Side-chain replacements in a minibinder against an Acidobacteriota DUF2203 domain-containing protein

The site on this DUF2203 domain-containing protein from Acidobacteriota posed a mixed chemical problem: a strand edge offered backbone hydrogen bonds, while the adjoining helices set hydrophobic side chains among arginines and acidic residues. All structures and binding outcomes described here were computed rather than measured.

Target sequence: MSKRFTLAEAESLIPNVDRLLRQAVELKSGYANAARKIDSFQERIALMGGVIVDRGKVQEARDRRDDAAASLRSLIEQVQELGCLIKDLDIGLVDFPTTFRGREVYLCWKLGEPSIAYWHGVDEGFAGRKAIDQDFREHHEGDRAQ

Starting binder, 75 residues: SDYVTIYPPGSKNGNPRLYEELFGPSAFLRFLFLVRRLAKRDRRFFRRNRRLRRELRIFLLIHPEYRDFFRRLFQ

The predicted pose of the binder on its target:
């Protein structure tokens, strides 16, 4: 179903993944700001009872929130169409499927890291990631062309 | 400008329909509406939940505050 990468194949995608993730982080910040404005209106109503509200201002915040969400979804889809898995959008964490000694594992990379230097098992996640060593380099495999 | 007096929707003077028109459904409710729409478009794939799992994954990337809620549902 999903592509399995060699380390070299995954590394070749990092410039694109980096660029798209940085845009996504920025869009998520914009989404959060617009959502906070809407929450602020609702909190004031809950605390104070009858409140006069400008419907135009609320609609502007809703439009910004919804536009940011749609753009964010598009960027998430673009990253995942490259074959990698976004695991945490806030820190820009992604996994690339690969095979190590016959078992599926993940190459692990995060925004700010200069290269792909870590891997982990399917059930281990970021906290359980291990450094890529010589044994891993020699015994990992990606998919073969047929 | 277009000003309106709004009350808490559960209060004596509350107007739940006006409140929903102004603010819209929560992110959680919008996700539930999307799930319902996907099931309507392709009943053959609903049973396998592949598109539902993809939509949930995207939703949780945007709204990580709901991770614990959905983890409990699918344990």
């Amino acid at each position: 179903m999903s592509k399995r990468f060699t380390l070299a194949e995954a590394e070749s995608l990092i410039p694109n993944v980096d660029r798209l993730l940085r845009q996504a982080v920025e869009l998520k910040s914009g989404y959060a700001n617009a959502a906070r404005k809407i929450d602020s209106f609702q909190e004031r109503i809950a605390l104070m009872g009858g409140v006069i509200v400008d419907r135009g201002k609320v609609q502007e915040a809703r439009d910004r929130r919804d536009d940011a969400a749609a753009s964010l979804r598009s960027l998430i889809e673009q990253v995942q169409e490259l074959g990698c898995l976004i695991k945490d959008l806030d820190i820009g964490l992604v996994d690339f499927p690969t095979t190590f000694r016959g078992r599926e594992v993940y190459l692990c990379w995060k925004l700010g890291e200069p290269s792909i230097a870590y891997w982990h098992g399917v059930d281990e996640g970021f906290a359980g990631r291990k450094a890529i060593d010589q044994d891993f380099r020699e015994h990992h495999e990606g998919d073969r062309a047929q | 400008s277009d000003y309106v007096t709004i009350y808490p929707p559960g209060s004596k003077n509350g107007n739940p329909r006006l409140y929903e028109e102004l603010f819209g459904p929560s992110a959680f409710l919008r996700f539930l509406f999307l799930v319902r729409r996907l099931a309507k478009r392709d009943r053959r794939f609903f049973r396998r939940n592949r598109r539902l799992r993809r939509e949930l994954r995207i939703f949780l990337l945007i709204h990580p505050e709901y991770r614990d809620f959905f983890r409990r549902l699918f344990q």

In the starting model, the binder's strand paired with the target strand around Val51 and Val53. Binder helix 1 lay against target Gln42, Ile45 and Val58, and helix 3 against target Leu72, Arg73 and Ile76. Each trial was built on the running best and compared with it.

Trial 1 combined I6L and L22V, which here raised predicted binding. In the binder's strand, Leu6 kept the packing on target Ile45 and Val53 and the backbone hydrogen bond to Val51. In helix 1, Val22 met target Arg55, Val58 and Arg62 as leucine had. These unchanged contacts did not explain the gain. Both replacements were carried forward.

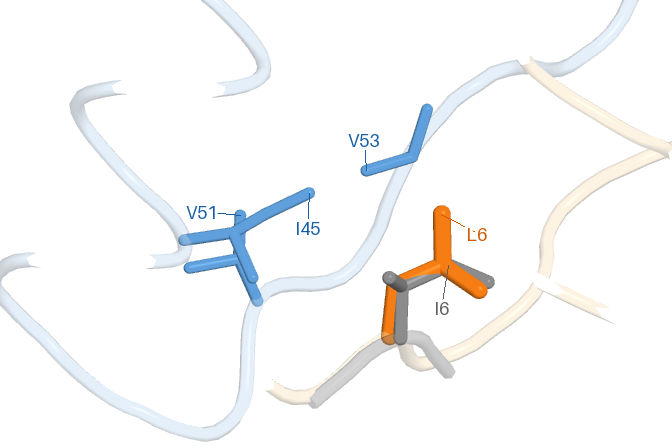
I6L beside target Ile45, Val51 and Val53, with the old side chain gray, the new one orange and target residues blue. Only one of the repeated predictions is pictured each time, with dashes for its possible hydrogen bonds; the text counts only contacts that most of the models share.

When D2T and F23A were introduced in trial 2, the predicted verdict for binding was impairment. Binder Phe23, in helix 1, had nestled among target Ile38, Phe41, Gln42, Ile45 and Val58, and alanine gave up that packing, probably leaving a hydrophobic hollow unfilled. Binder Tyr19 lost its hydrogen bond to target Gln42. In the opening loop, Thr2 retained only a backbone bond to target Arg55, without the aspartate's salt bridge, so either replacement could have contributed.

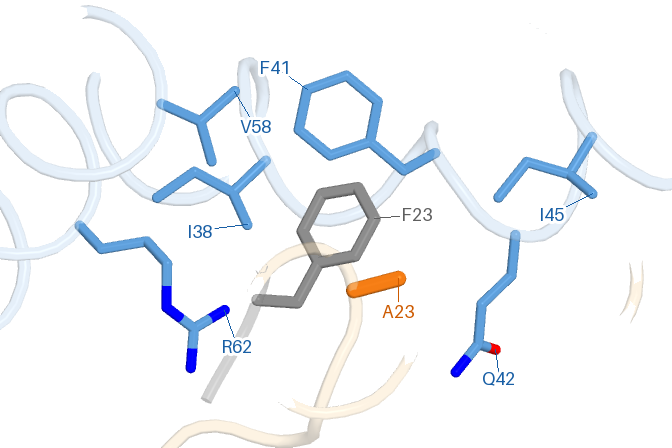
F23A with target Ile38, Phe41, Gln42, Ile45 and Val58.

As a variant of the running best, V4I with E21M (trial 3) was modelled as an about equally effective binder. Strand residue Ile4 preserved the backbone pairing with target Val53 and the packing on Arg55. In helix 1, Met21 exchanged a salt bridge with target Arg55 for a backbone hydrogen bond to Arg62, suggesting that the charge was dispensable. Neither replacement was kept.

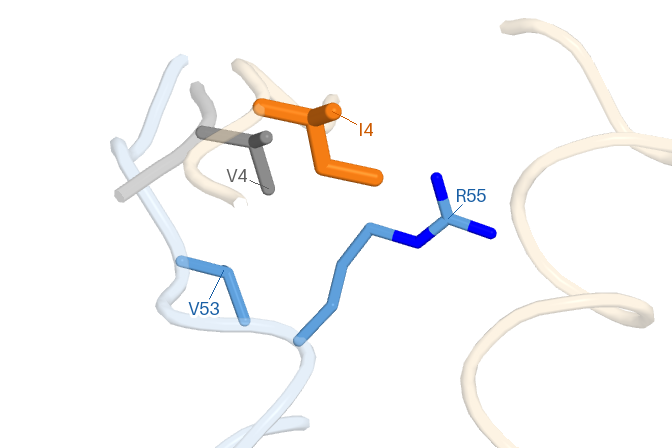
V4I with target Val53 and Arg55.

In the Y3F and F23W variant of trial 4, the binder's predicted hold on the target was weaker. Strand residue Phe3 lay on target Ile52 and Asp54 just as tyrosine had. Binder Trp23 reached the same packing partners as phenylalanine but lost the backbone bond to target Arg62, and binder Tyr19 again lost its bond to Gln42. The larger ring may have displaced helix 1, although it was not tested alone.

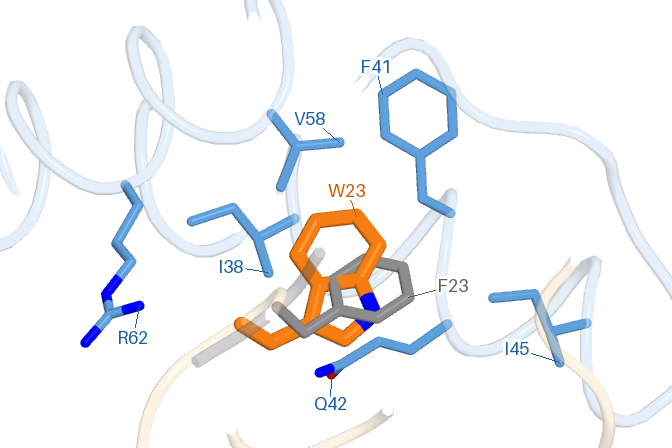
F23W with target Ile38, Phe41, Gln42, Ile45, Val58 and Arg62.

In trial 5 of our computational screen, V4Q, V22S and L61R were predicted to weaken binding greatly. Binder Gln4 kept its strand contacts, while Ser22 left target Val58 and hydrogen-bonded to Arg55. In helix 3, Leu61 had covered target Ile76 and Ile86, a nonpolar surface presumably ill suited to a charge, and Arg61 found no stable partner. The binder shifted, losing its salt bridges to target Arg73 and Glu77.

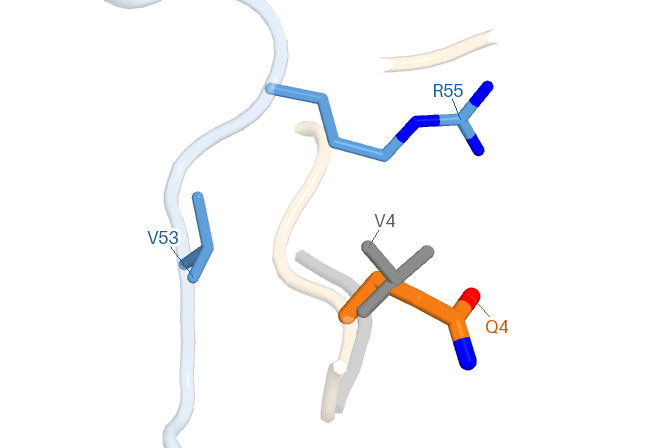
V4Q with target Val53 and Arg55.

Trial 6 paired E55W with P64Q, and here predicted binding fell sharply. Trp55 in helix 3 lost the glutamate's salt bridge to target Arg73 and made no lasting contact instead. Gln64 in helix 4 lost the proline's glancing contact with target Lys28 and Asp90. The binder moved, and its Ile58 came off target Arg73. Added bulk or the loss of proline's rigidity might have been responsible.

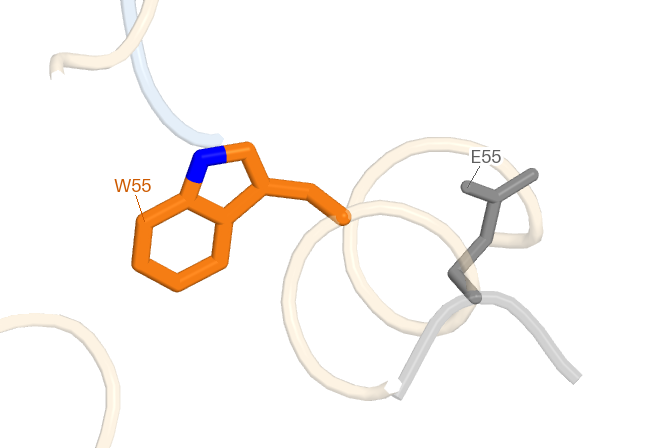
E55W, with the old binder laid onto the new pose and no target residue close enough to draw.

With E21M and E55A introduced in trial 7, the computed verdict was essentially no change in binding, and the running best stood. The binder gave up salt bridges to target Arg55 and Arg73, and Ala55 made no steady contact. Loss of the Arg73 bridge alone was therefore unlikely to explain trial 6.

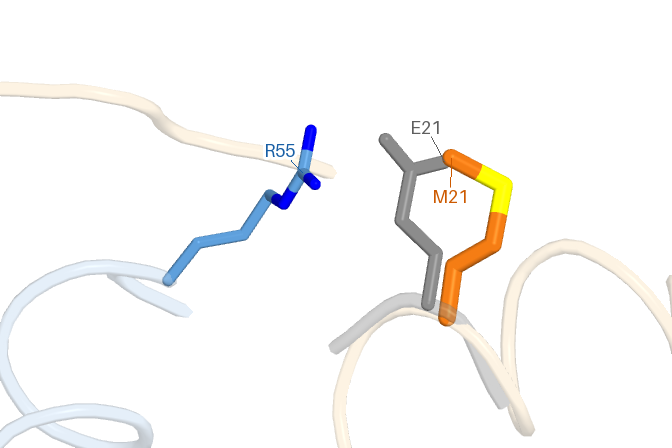
E21M with target Arg55.

The variant carrying T5D and V22I (trial 8) was predicted to bind about as well as the running best and was not adopted. Strand residue Asp5 only grazed target Gly50, where threonine had packed. Binder Ile22 reproduced the contacts of valine with target Arg55, Val58 and Arg62, consistent with a position that accepted several aliphatic shapes.

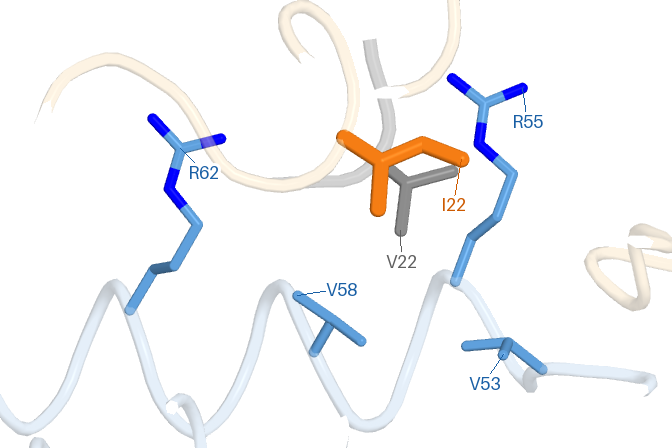
V22I with target Val53, Arg55, Val58 and Arg62.

In the T5G, L6R and F23H variant of trial 9, the modelled hold on the target was weaker. Binder Gly5 made only faint contact, and Arg6 left target Val53 to hydrogen-bond with the backbone of Ile45 and Ala46. The smaller, more polar His23 retained only target Ile45. The binder shifted and its strand paired differently, suggesting that the new polar bonds did not make up for the lost hydrophobic packing.

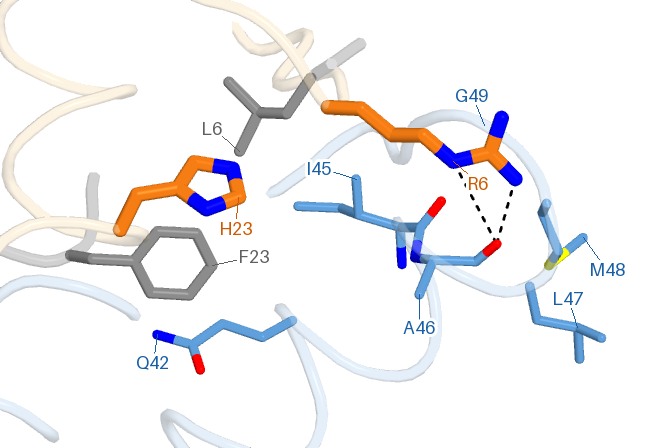
L6R and F23H with target Gln42, Ile45, Ala46 and Gly49, the old binder laid onto the new pose.

In our screen, V22N with F23Y (trial 10) was predicted to weaken binding severely. Binder Asn22 lost the packing on target Arg55 and scarcely reached Val58. Tyr23 kept much of the ring's packing but lost target Ile38, and its backbone bonded to Gln42 in place of Arg62. Both replacements brought polar groups to a largely nonpolar face of helix 1, where burial was probably costly.

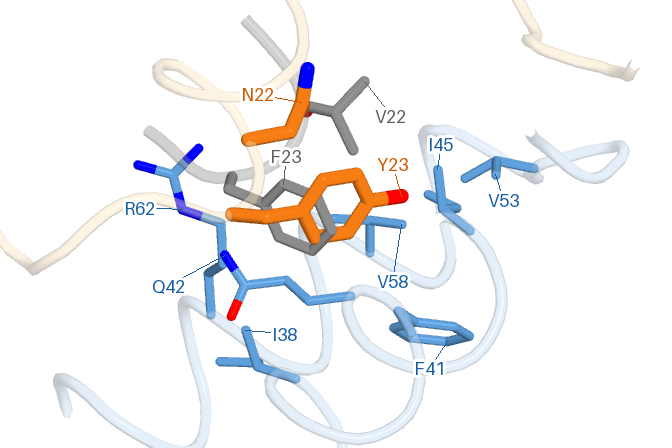
F23Y and V22N with target Ile38, Gln42, Val58 and Arg62, the old binder laid onto the new pose.

Trial 11 introduced T5D, R57E and I58Y, which greatly lowered predicted binding. The binder could not be placed reliably, so its new contacts were unknown. Because T5D had been tolerated in trial 8, suspicion fell on helix 3. There Ile58 had rested on target Arg73 and Ile76, where tyrosine might not fit, while Arg57 had no stable target partner.

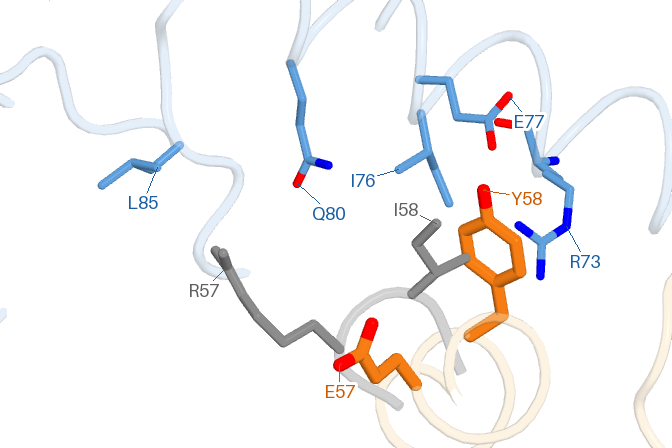
I58Y and R57E with target Arg73, Ile76 and Glu77, the variant laid onto the earlier design's pose.

When Y3I, R57E and I62F were introduced in trial 12, the predicted verdict was severe impairment, again without a dependable binding geometry. Binder Tyr3 had covered target Ile52 and Asp54, and Ile62 in helix 3 had fitted against target Leu72 and Ile76. A ring at position 62 may have crowded that surface, but the lost tyrosine and the charge reversal shared with trial 11 were also possible causes.

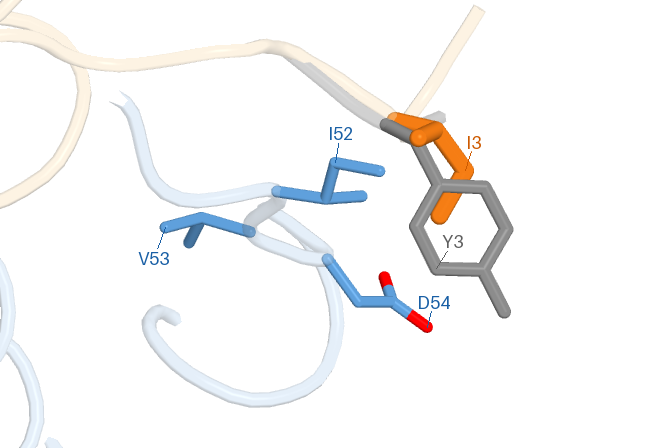
Y3I with target Ile52, Val53 and Asp54.

As a variant of the running best, the combination of T5N, V22D and E55Y (trial 13) was computed to be a far weaker binder. No trustworthy arrangement of the complex emerged. A carboxylate at binder position 22 would plausibly be unfavorable against target Val58, although its effect could not be separated from the changes facing target Gly50 and Arg73.

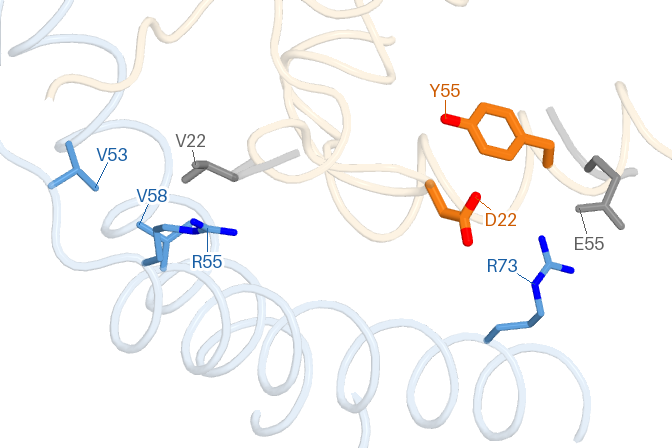
V22D and E55Y with target Arg55, Val58 and Arg73, the variant laid onto the earlier design's pose.

In the Y7T and F23T variant of trial 14, the binder's expected hold was weaker. Loop residue Thr7 merely brushed target Gly50, on which tyrosine had rested. Binder Thr23 kept the backbone bond to target Arg62 but none of the ring's packing. As with alanine, a short side chain appeared unable to span the surface between target Ile38 and Val58.

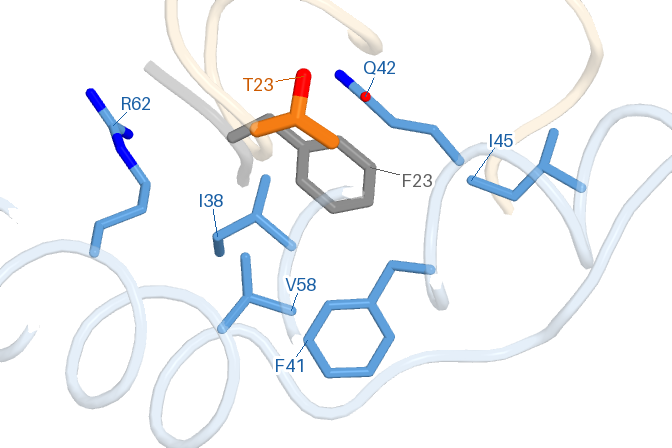
F23T with target Ile38, Phe41, Ile45, Val58 and Arg62.

In trial 15 of the screen, Y19F, E21I and P64F were predicted to weaken binding greatly. In helix 1, Phe19 still lay on target Gln42 and Ile45 but lacked the hydroxyl that had bonded to Gln42. Binder Ile21 lost the apparently dispensable bridge to target Arg55, and Phe64 stayed at the fringe near target Lys28 and Asp90. These modest changes did not clearly explain so large a drop, though the missing hydroxyl and proline were both candidates.

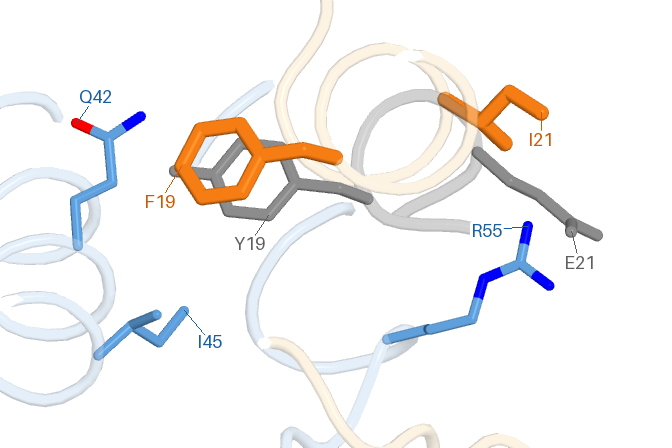
Y19F and E21I with target Gln42, Ile45 and Arg55.

Trial 16 combined E21Q, F23Y and I58Q, and here computed binding fell steeply, leaving the binder's placement uncertain. Besides removing the charge that had paired with target Arg55, the replacements added polarity where binder Phe23 had met target Ile38 and Ile45, and where binder Ile58 had met Ile76. Poorer hydrophobic matching at either patch was a reasonable inference.

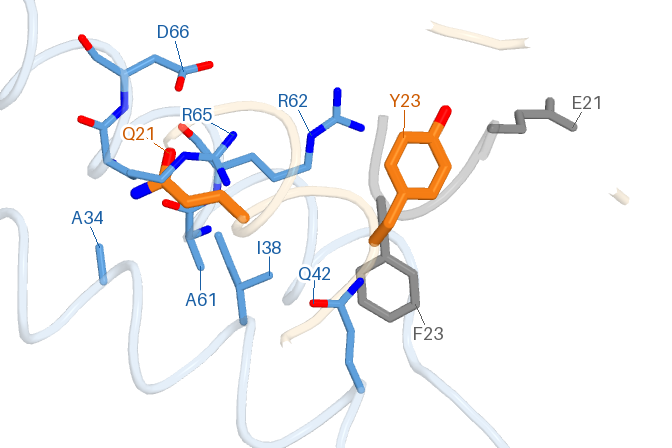
F23Y and E21Q with target Ile38, Gln42 and Arg62, the variant laid onto the earlier design's pose.

With Y7H, F46Y and H63N introduced in trial 17, the predicted verdict for binding was improvement. All lay in binder loops. His7 stayed against target Gly50 and added a hydrogen bond to its backbone, Asn63 preserved the histidine's hydrogen bond and packing with target Tyr31, and position 46 had no steady target contact before or after. The new bond may have helped, but no replacement was isolated, and all were carried forward.

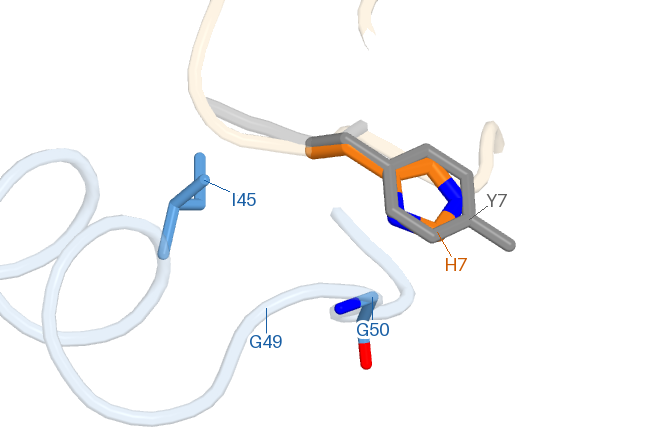
Y7H with target Ile45, Gly49 and Gly50.

As a variant of that running best, N15D with A27P (trial 18) was predicted to be a stronger binder. In helix 2, Ala27 had hardly touched target Tyr31, whereas Pro27 packed against Arg65, and nearby binder Arg30 gained a salt bridge to target Asp66. Proline may have steadied this stretch of the binder. Loop residue 15 made no stable target contact in either form, though an indirect contribution remained possible. Both replacements were kept.

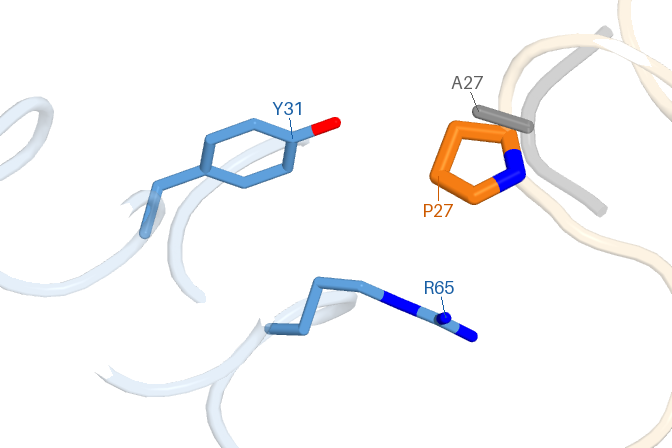
A27P with target Tyr31 and Arg65.

The best design overall thus carried I6L, Y7H, N15D, L22V, A27P, F46Y and H63N. It was predicted to bind far better than the starting design, with a confidently modelled interface, although the hydrogen bond from binder His7 did not persist in that model.

Final sequence: SDYVTLHPPGSKNGDPRLYEEVFGPSPFLRFLFLVRRLAKRDRRFYRRNRRLRRELRIFLLINPEYRDFFRRLFQ

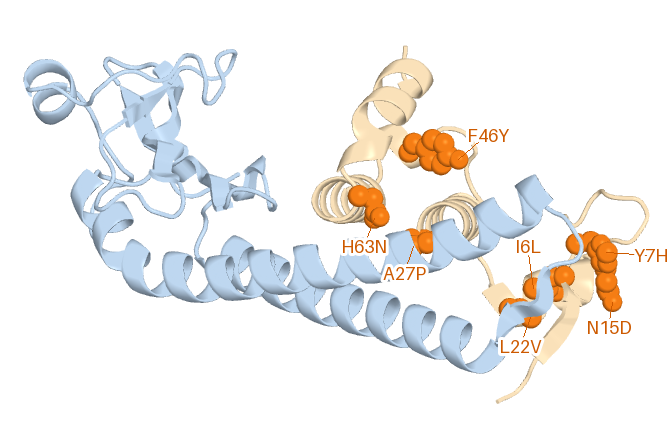
The whole final complex, with the target pale blue, the binder pale orange and side chains that differ from the start as orange spheres.

Overall, the predictions favored a binder that joined strand pairing to close coverage of two hydrophobic patches, though every preference was inferred from combined replacements. Binder positions 2, 4 and 6 supplied backbone bonds to target Arg55, Val53 and Val51, with valine or isoleucine suiting position 4 and leucine position 6. At the patch around target Ile45 and Val58, the favored binder residues were Phe23, an aliphatic residue at 22, and Tyr19 with its hydroxyl on target Gln42. At the patch around target Ile76, they were the aliphatic Ile58, Leu61 and Ile62. At the margins, the best model placed binder His7 on target Gly50, Pro27 on Arg65 and Asn63 on Tyr31, while the salt bridges from binder Glu21 and Glu55 appeared optional.

The predictions disfavored variants with a smaller, larger or more polar residue at binder position 23, polar or charged residues at 6, 22, 58 or 61, or aromatic rings at 55, 58 or 62. Variants that replaced binder Pro64 or reversed the charge of Arg57 also fared poorly, despite the little direct contact those residues made with the target.